The site to be covered here is a helical surface of mixed chemistry. Isoleucine, phenylalanine, leucine and cysteine side chains surround a glycine, with charged and polar groups close by, so a binder has to bury nonpolar surface without stranding those groups away from water or a partner. The target is a signal transduction histidine kinase dimerisation/phosphoacceptor domain-containing protein from unclassified Acidobacteriota, possibly just one domain of it, and the binder is a 122-residue nanobody.

Target sequence: MTQHVRGDPSLDKDDQMATSTGTAEESDLIHRLKNYICIICGFCELLIAESAEDDPRRADLAEIHKAAQAAMAMMPDVANRMR

Starting nanobody: QVQLQESGGGLVQAGGSLRLSCAASGNISSMNIMGWYRQAPGKEREFVAGITRGGYPTYADSVKGRFTISRDNAKNTVYLQMNSLKPEDTAVYYCAVGKRPNIMEPEDVDYWGQGTQVTVSS

The two are predicted to dock like this:
């Protein structure tokens, strides 16, 4: 949905002209991606909490958690570019 | 070994707001995600929202942008702020708790509340 005016008027973009997208499917994709990232973060936290302080995998879990948080931080920019 | 008590349901006009609360007691270490399901008459229970102990929220497609889930870990309480309510939001809302931090499927829910009625009139 990249070649036409975004759908609902409720997708008002005061700071950027809509070029396309805004369909339920596109909006749902960003939202679903955020859900999966949140699930990844939740499991990282659980696994870290269950691990011993000297578990060699704690550093790897922390890196996975950090990468997931970075992906979440990108979502506003991704959503903006897909409008 | 986890007990859940919902509150905050009621009758509201379309476009209005309600805030649900669910206070939990029992084995705190087994409450890695708290959230909400709902069931309308004649329909299956459906996921609404969940939030992990660390504050990571998940939302169903139908409520994104209108509902906000939050959690107070000190009180073992989860809240659902429901704005811009629509008649299709009418349902019994159930508090749901998972030992693992994903409750987007009913089979993943470990503990259920008794439910609180939300009715949205047009």
């Amino acid at each position: 949905m990249t070649q036409h005016v975004r759908g609902d008027p409720s997708l008002d973009k005061d700071d950027q002209m809509a070029t396309s997208t805004g369909t339920a499917e596109e909006s749902d994709l960003i939202h679903r991606l955020k859900n999966y990232i949140c699930i990844i973060c939740g499991f990282c936290e659980l696994l870290i909490a269950e691990s011993a302080e000297d578990d060699p995998r704690r550093a790897d879990l922390a890196e996975i958690h950090k990468a997931a948080q970075a992906a979440m931080a990108m979502m506003p920019d991704v959503a903006n570019r897909m409008r | 070994q986890v007990q859940l008590q919902e509150s905050g349901g009621g009758l509201v006009q379309a476009g209005g707001s309600l805030r649900l609360s669910c206070a939990a007691s029992g084995n705190i270490s087994s409450m890695n995600i708290m959230g909400w399901y709902r069931q309308a008459p004649g329909k299956e229970r459906e996921f609404v929202a969940g939030i992990t102990r660390g504050g990571y929220p998940t939302y169903a497609d139908s409520v994104k942008g209108r509902f906000t889930i939050s959690r107070d870990n000190a009180k073992n309480t989860v809240y659902l702020q429901m704005n811009s309510l629509k008649p299709e939001d009418t349902a019994v809302y159930y508090c749901a708790v998972g030992k693992r931090p994903n409750i987007m499927e009913p089979e993943d829910v470990d503990y259920w509340g008794q439910g609180t009625q939300v009715t949205v009139s047009s």

All structures, and all judgments of whether a change strengthens, weakens or maintains binding, come from computation rather than measurement. Numbering is sequential along each chain and follows no antibody scheme.

At the start, the binder's CDR2 lies along the target from H31 to E45 and also reaches H65 and Q69. CDR3 covers target I39, G42, F43 and L46, while framework residues D61 and K64 form salt bridges with target R32 and D28, respectively. Each variant changes the best nanobody so far, called the reference.

## Variant 1: Y56→H and P101→S

Y56→H in CDR2 and P101→S in CDR3 give a large predicted loss. In the reference, Y56 lies against target C38, C41 and E45 and hydrogen bonds to H65 and Q69, while binder P101 covers target G42, F43 and L46. The variant cannot be placed reliably, so its contacts are unknown. Histidine's shorter reach and serine's polarity could each contribute.

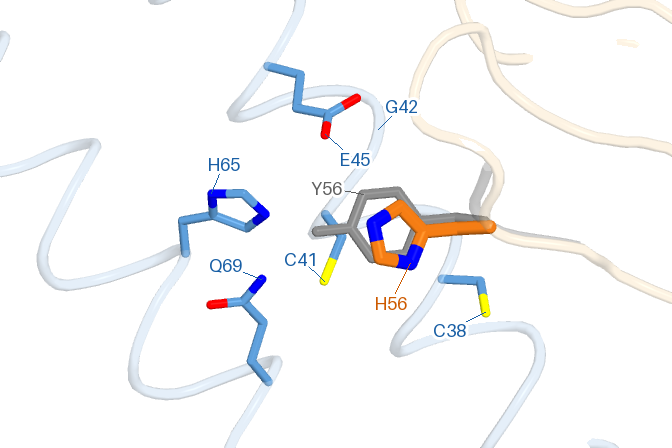
Y56→H near target C38, C41, E45, H65 and Q69, with the old side chain gray, the new one orange and target residues blue. These views use one predicted model apiece and draw its polar contacts as dashes; the text goes by what most predictions agree on, which may be fewer bonds.

## Variant 2: G54→R and Y56→N

The CDR2 changes G54→R and Y56→N are predicted to diminish binding sharply. Binder G54 only grazes target E45, and with no dependable model of the new complex, there is no sign that arginine pairs with that acid. Removing the ring at 56 probably costs packing, and replacing glycine may strain the loop.

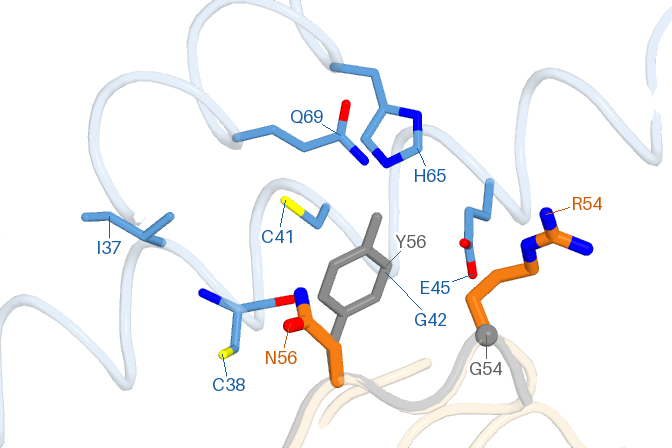
G54→R and Y56→N beside target C38, C41, E45, H65 and Q69.

## Variant 3: P101→F and M104→R

With P101→F and M104→R, both in CDR3, the design comes out far behind in the prediction. Binder M104 originally makes only slight contact with target N35 and I39, and the new arrangement is uncertain. Phenylalanine may not fit where the compact proline sits, or arginine may bring charge too near the nonpolar patch.

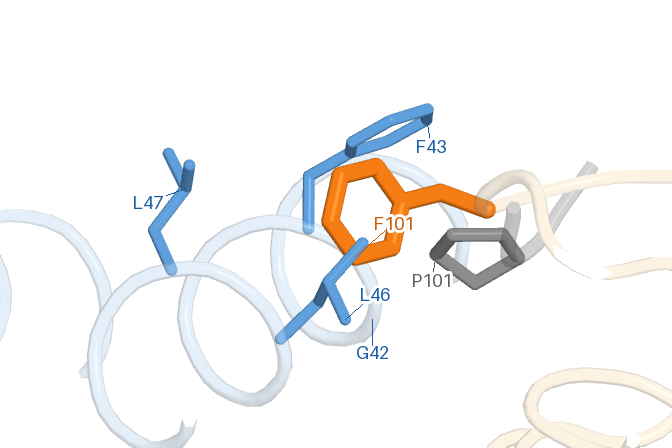
P101→F with target G42, F43, L46 and L47.

## Variant 4: T58→I and P101→L

For T58→I in CDR2 and P101→L in CDR3, the predicted effect is strongly negative. Binder T58 rests on target N35, and isoleucine keeps its branching but drops the hydroxyl next to that polar residue. Leucine releases proline's restraint on the backbone. Either could matter, but no trustworthy pose emerges to tell them apart.

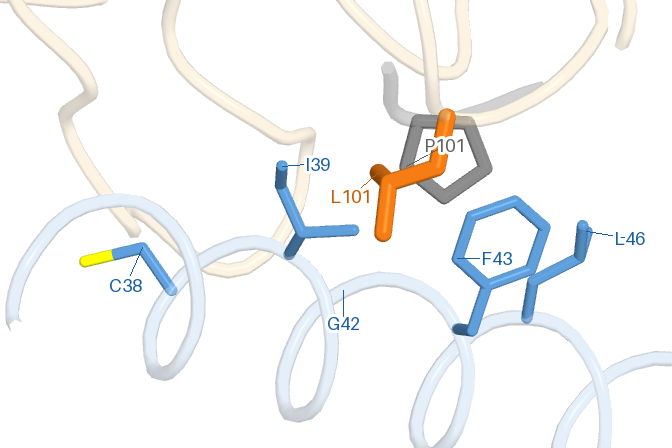
P101→L among target I39, G42, F43 and L46.

## Variant 5: N32→R and T58→G

N32→R in CDR1 together with T58→G in CDR2 is predicted to destabilize the complex greatly. Binder N32 is peripheral, just brushing target L46. Glycine at 58 removes the side chain that meets target N35 and may loosen CDR2, although the variant's position is too uncertain to confirm this.

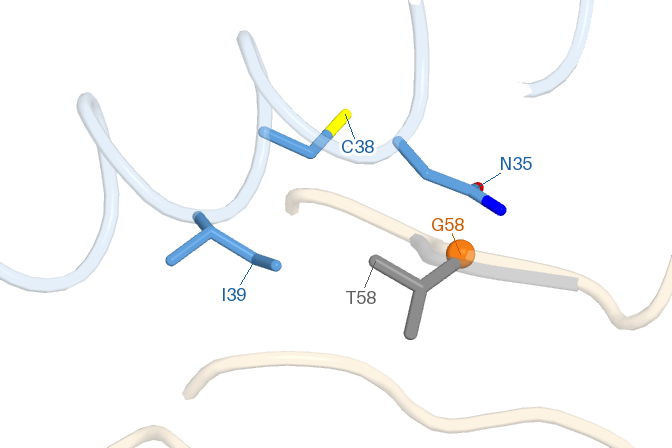
T58→G next to target N35, C38 and I39.

## Variant 6: N32→L and T58→D

At the same positions, N32→L and T58→D bring a large predicted loss. Leucine might in principle suit target L46, but no credible binding mode supports such a contact. Aspartate puts a charge where threonine meets target N35, which could be costly to shield from water. The starting design remains the reference.

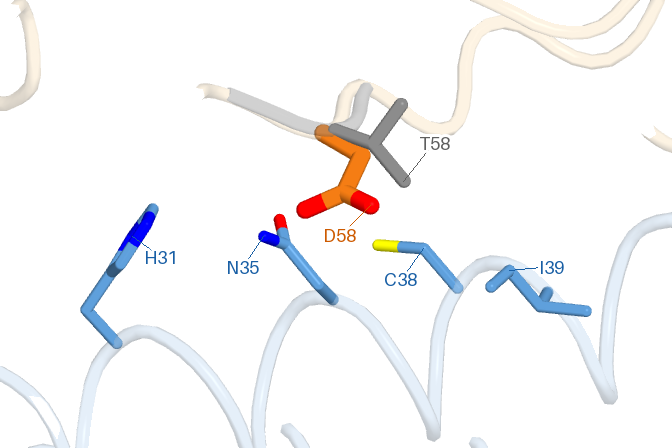
T58→D with target H31, N35, C38 and I39.

## Variant 7: N102→L and E105→R

The CDR3 changes N102→L and E105→R are predicted to boost binding. The binder shifts, and where N102 lay on target I39, L102 lies on target F43, a reasonable partner for an aliphatic side chain. Position 105 has no lasting target contact before or after, though its charge reversal could act indirectly. Neither change can be credited alone, and both enter the reference.

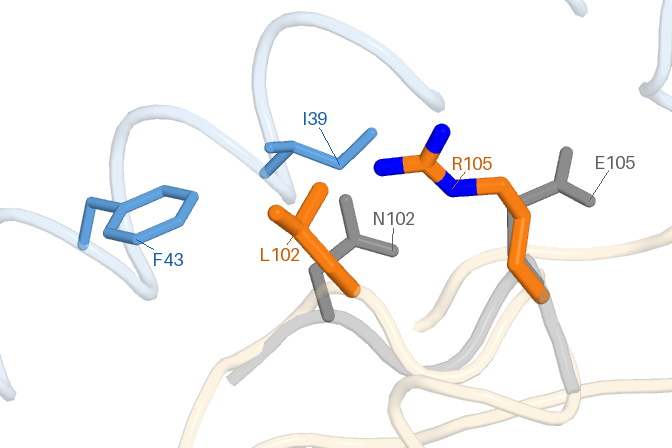
N102→L and E105→R, shown with target I39 and F43.

## Variant 8: Y59→T and L102→N

Y59→T in CDR2, combined with the CDR3 reversion L102→N, comes out ahead in the prediction. T59 keeps the backbone hydrogen bonds to target H31 and N35 and adds a side-chain bond to H31, while binder D61 loses its own bond to that histidine. The pose moves, and N102 returns to target I39.

Threonine's short reach may suit H31, and leucine at 102 appears dispensable. The new reference is the starting design plus Y59→T and E105→R.

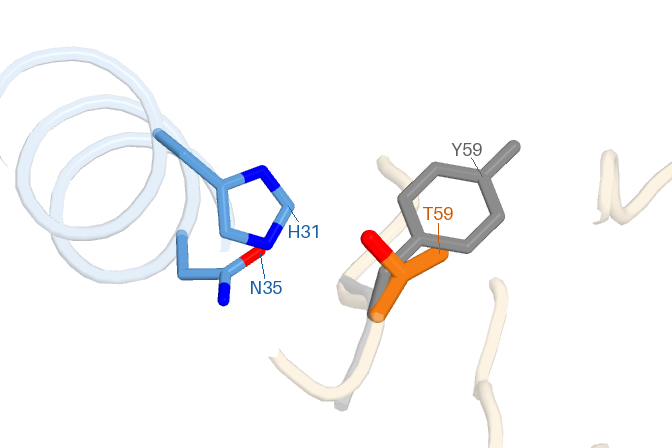
Y59→T beside target H31 and N35.

## Variant 9: R53→G and T58→S

R53→G and T58→S, both in CDR2, have a strongly negative predicted effect. Binder R53 only skims target E45, and serine is just a methyl group short of the threonine on target N35, yet the variant finds no convincing placement. The contacts explain little here; a less well ordered loop is one possibility.

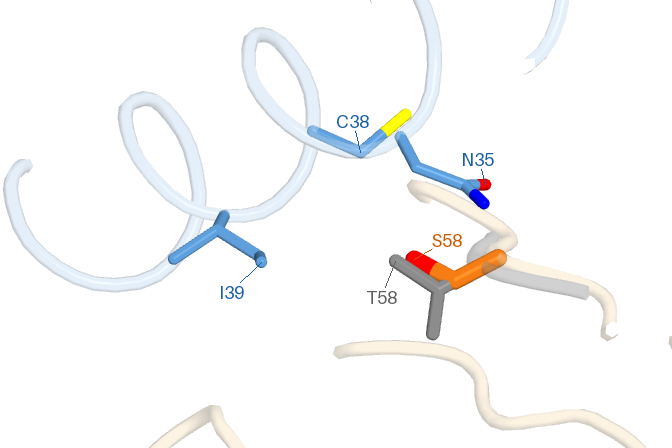
T58→S near target N35, C38 and I39.

## Variant 10: R100→F and N102→Y

Placing aromatic rings in CDR3 through R100→F and N102→Y yields a predicted loss. Binder R100 leans on target F43, whereas F100 makes only glancing contact with target L46. Y102 spans target I39 and F43. In the shifted pose, binder Y56 gains a hydrogen bond to target E45 and binder M104 meets target N35. These additions may not make up for arginine's packing.

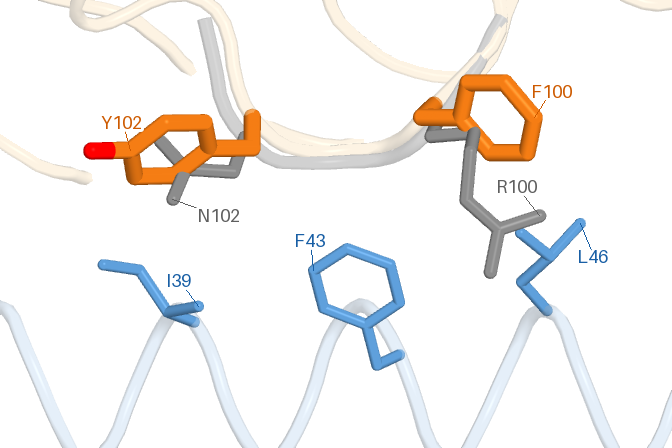
R100→F and N102→Y with target I39, F43 and L46.

## Variant 11: Y56→W and P101→L

Y56→W in CDR2 and P101→L in CDR3 leave predicted binding about level. Tryptophan keeps the packing on target C38, C41 and E45, adds V5 and Q69, and hydrogen bonds to E45 instead of H65 and Q69. L101 covers the same target residues as proline.

As the pose adjusts, binder T52 reaches target G42, but binder R100 and N102 leave target F43 and I39. A large aromatic at 56 seems acceptable, although one change could be offsetting the other. Neither is carried forward.

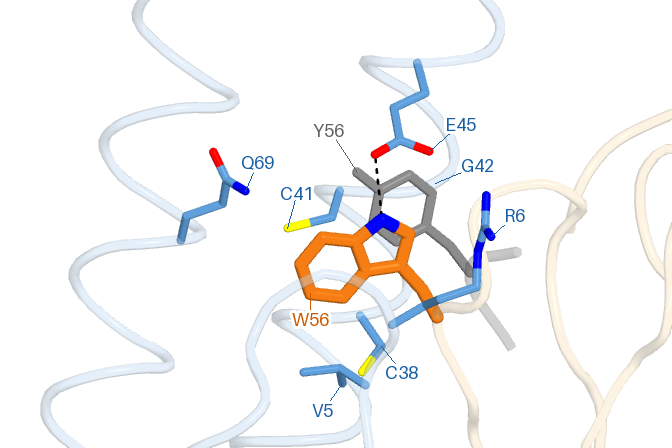
Y56→W among target V5, C38, C41, E45 and Q69.

## Variant 12: T58→S and P101→W

T58→S in CDR2 with P101→W in CDR3 is predicted to diminish binding severely, and the new contacts cannot be assigned. Tryptophan may be too bulky for proline's place over target G42 and F43. Serine at 58 also features in variant 9, which casts suspicion on the missing methyl group without isolating it.

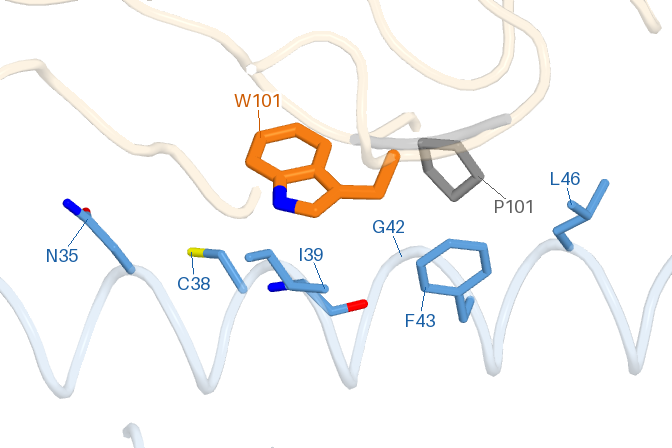
P101→W near target I39, G42, F43 and L46.

## Variant 13: T59→L and M104→Y

The pairing of T59→L in CDR2 and M104→Y in CDR3 falls behind in the prediction. Leucine retains the backbone bonds to target H31 and N35 but cannot make threonine's side-chain bond to H31, which pairs with binder D61 again. Y104 settles on target I39, which methionine hardly reached, and binder N102 moves to target F43 as the pose shifts. The lost hydroxyl or the rearranged CDR3 may be responsible.

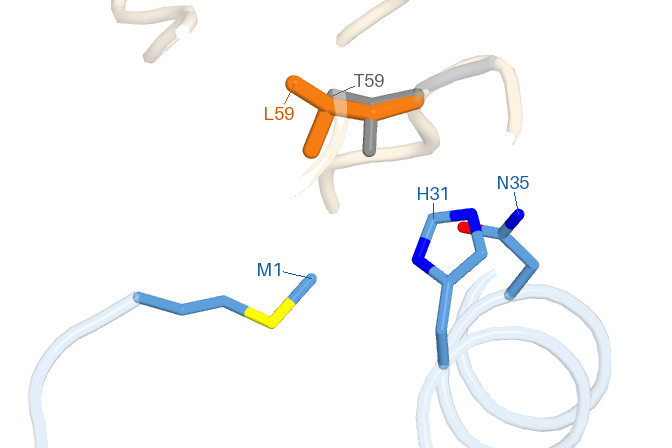
T59→L with target M1, H31 and N35.

## Variant 14: P57→Y and N102→F

P57→Y in CDR2 and N102→F in CDR3 are predicted to destabilize the complex. The pose changes, but position 57 stays in marginal contact with target N35 and C38. F102 covers target F43 as well as I39. These contacts do not account for the loss; perhaps proline helps orient its binder neighbors Y56 and T58.

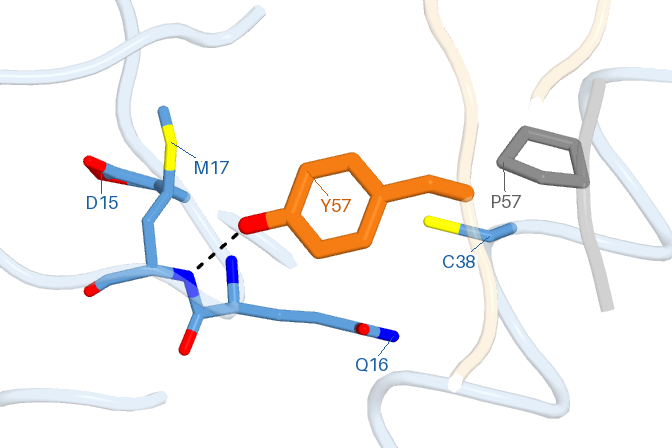
P57→Y near target D15, Q16, M17 and C38.

## Variant 15: P101→S and N102→W

The predicted effect of the adjacent CDR3 changes P101→S and N102→W is negative. Serine keeps only a faint touch on target F43, while tryptophan spreads over C38, I39 and F43. The binder repositions: its N32 meets target L46, its Y56 gains packing on target G42 and a bond to E45, and its R100 leaves target F43. Extra bulk at 102 apparently does not replace the fit at 100 and 101.

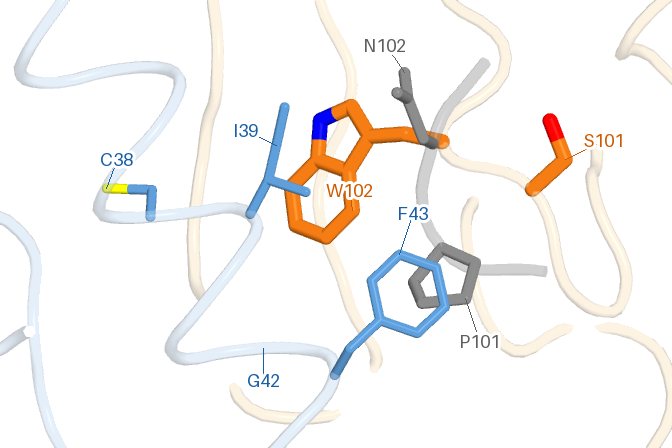
P101→S and N102→W beside target C38, I39, G42 and F43.

## Variant 16: N32→E and Y56→I

N32→E in CDR1 and Y56→I in CDR2 produce a large predicted loss, with no well-defined pose. Isoleucine has neither tyrosine's flat ring nor a group to bond with target H65 and Q69, suggesting that hydrophobicity alone is insufficient at 56. A new charge near target L46 may also hurt.

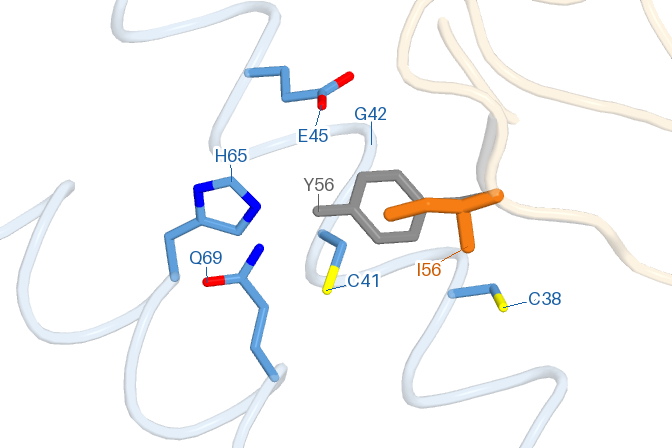
Y56→I with target C38, C41, E45, H65 and Q69.

## Variant 17: Y56→H and P101→M

Combining Y56→H in CDR2 with P101→M in CDR3 puts the design far behind in the prediction. Its geometry on the target is unresolved. As in variant 1, histidine may be too small to bridge from target C38 and C41 to H65 and Q69, and flexible methionine lacks proline's rigidity.

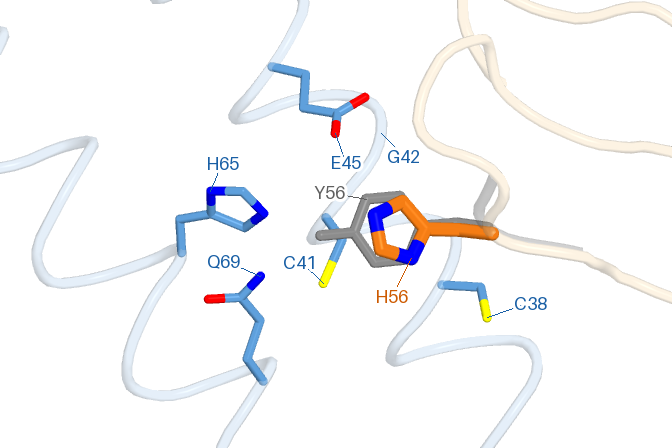
Y56→H among target C38, C41, G42, E45, H65 and Q69.

## Variant 18: I33→V and D108→E

I33→V in CDR1 and D108→E in CDR3 give a predicted gain. Neither position touches the target consistently, before or after. Elsewhere, binder T52 gains a hydrogen bond to target E45, binder T58 reaches target I39, and binder K99 lies against target L46. The effect is presumably indirect, through how the loops are supported. Both changes join the reference.

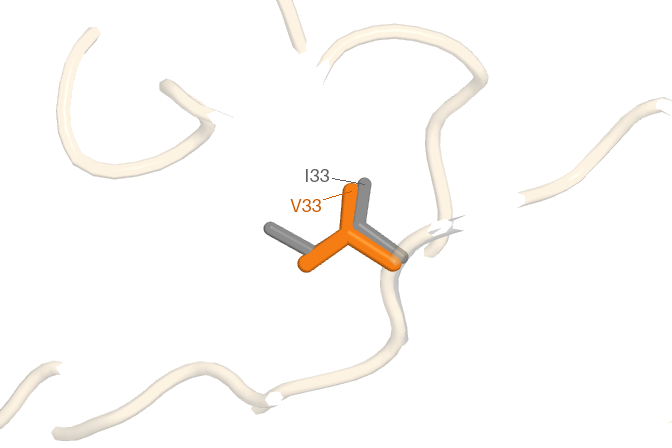
I33→V in the binder, with no target residue near enough to draw.

## Variant 19: P101→L and N102→L

P101→L and N102→L in CDR3 are predicted to destabilize the complex substantially. P101 now covers target G42 and F43, and leucine keeps only F43. Position 102 extends from target F43 onto I39, and binder R100 gains a salt bridge with target E50.

In CDR2, Y56 gains a hydrogen bond to target E45, but T52 and G54 lose theirs, and T58 leaves target I39. Each leucine was tolerated in an earlier setting, so the cost may lie in this combination disturbing CDR2. The reference stands.

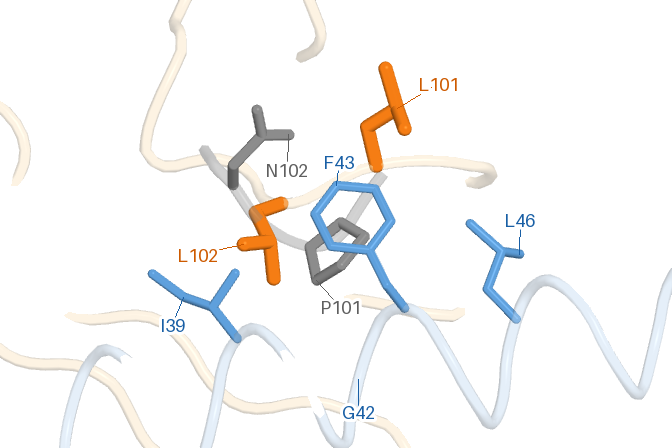
P101→L and N102→L with target I39, G42, F43 and L46.

## The resulting design

The best design is variant 18, which carries I33→V, Y59→T, E105→R and D108→E. It comes out far ahead of the start in the prediction, and its interface is modelled with moderate confidence.

Final nanobody: QVQLQESGGGLVQAGGSLRLSCAASGNISSMNVMGWYRQAPGKEREFVAGITRGGYPTTADSVKGRFTISRDNAKNTVYLQMNSLKPEDTAVYYCAVGKRPNIMRPEEVDYWGQGTQVTVSS

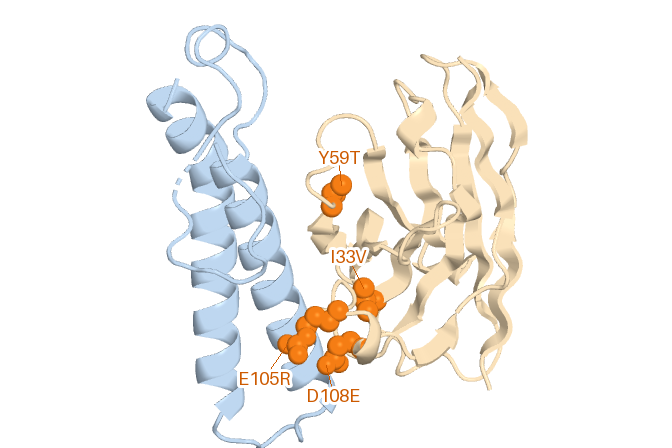
The whole final complex, with the target pale blue, the binder pale orange and side chains that differ from the start as orange spheres.

## What the predictions favor

Because the changes come in pairs, preferences at single positions are inferences. In CDR2, the predictions favor a large aromatic with a hydrogen-bonding group at 56, lying against target C38, C41 and E45. They favor threonine at 58, over target N35 and I39. Threonine also suits 59, though only its backbone bonds to target H31 and N35 persist in the final model. Binder T52 and the backbone of G54 supply polar partners for target E45.

In CDR3, the favored arrangement is a compact proline at 101 over target G42 and F43, flanked by binder R100 and N102, with M104 on target I39. Complementary charges complete the edges: binder D61, K64 and K99 pair with target R32, D28 and E50, respectively.

The predictions argue against smaller residues at 56, replacing T58, and putting aromatics at 100 to 102, even where these add contacts. They favor preserving this core and adjusting the residues around it, including some that make no steady contact with the target.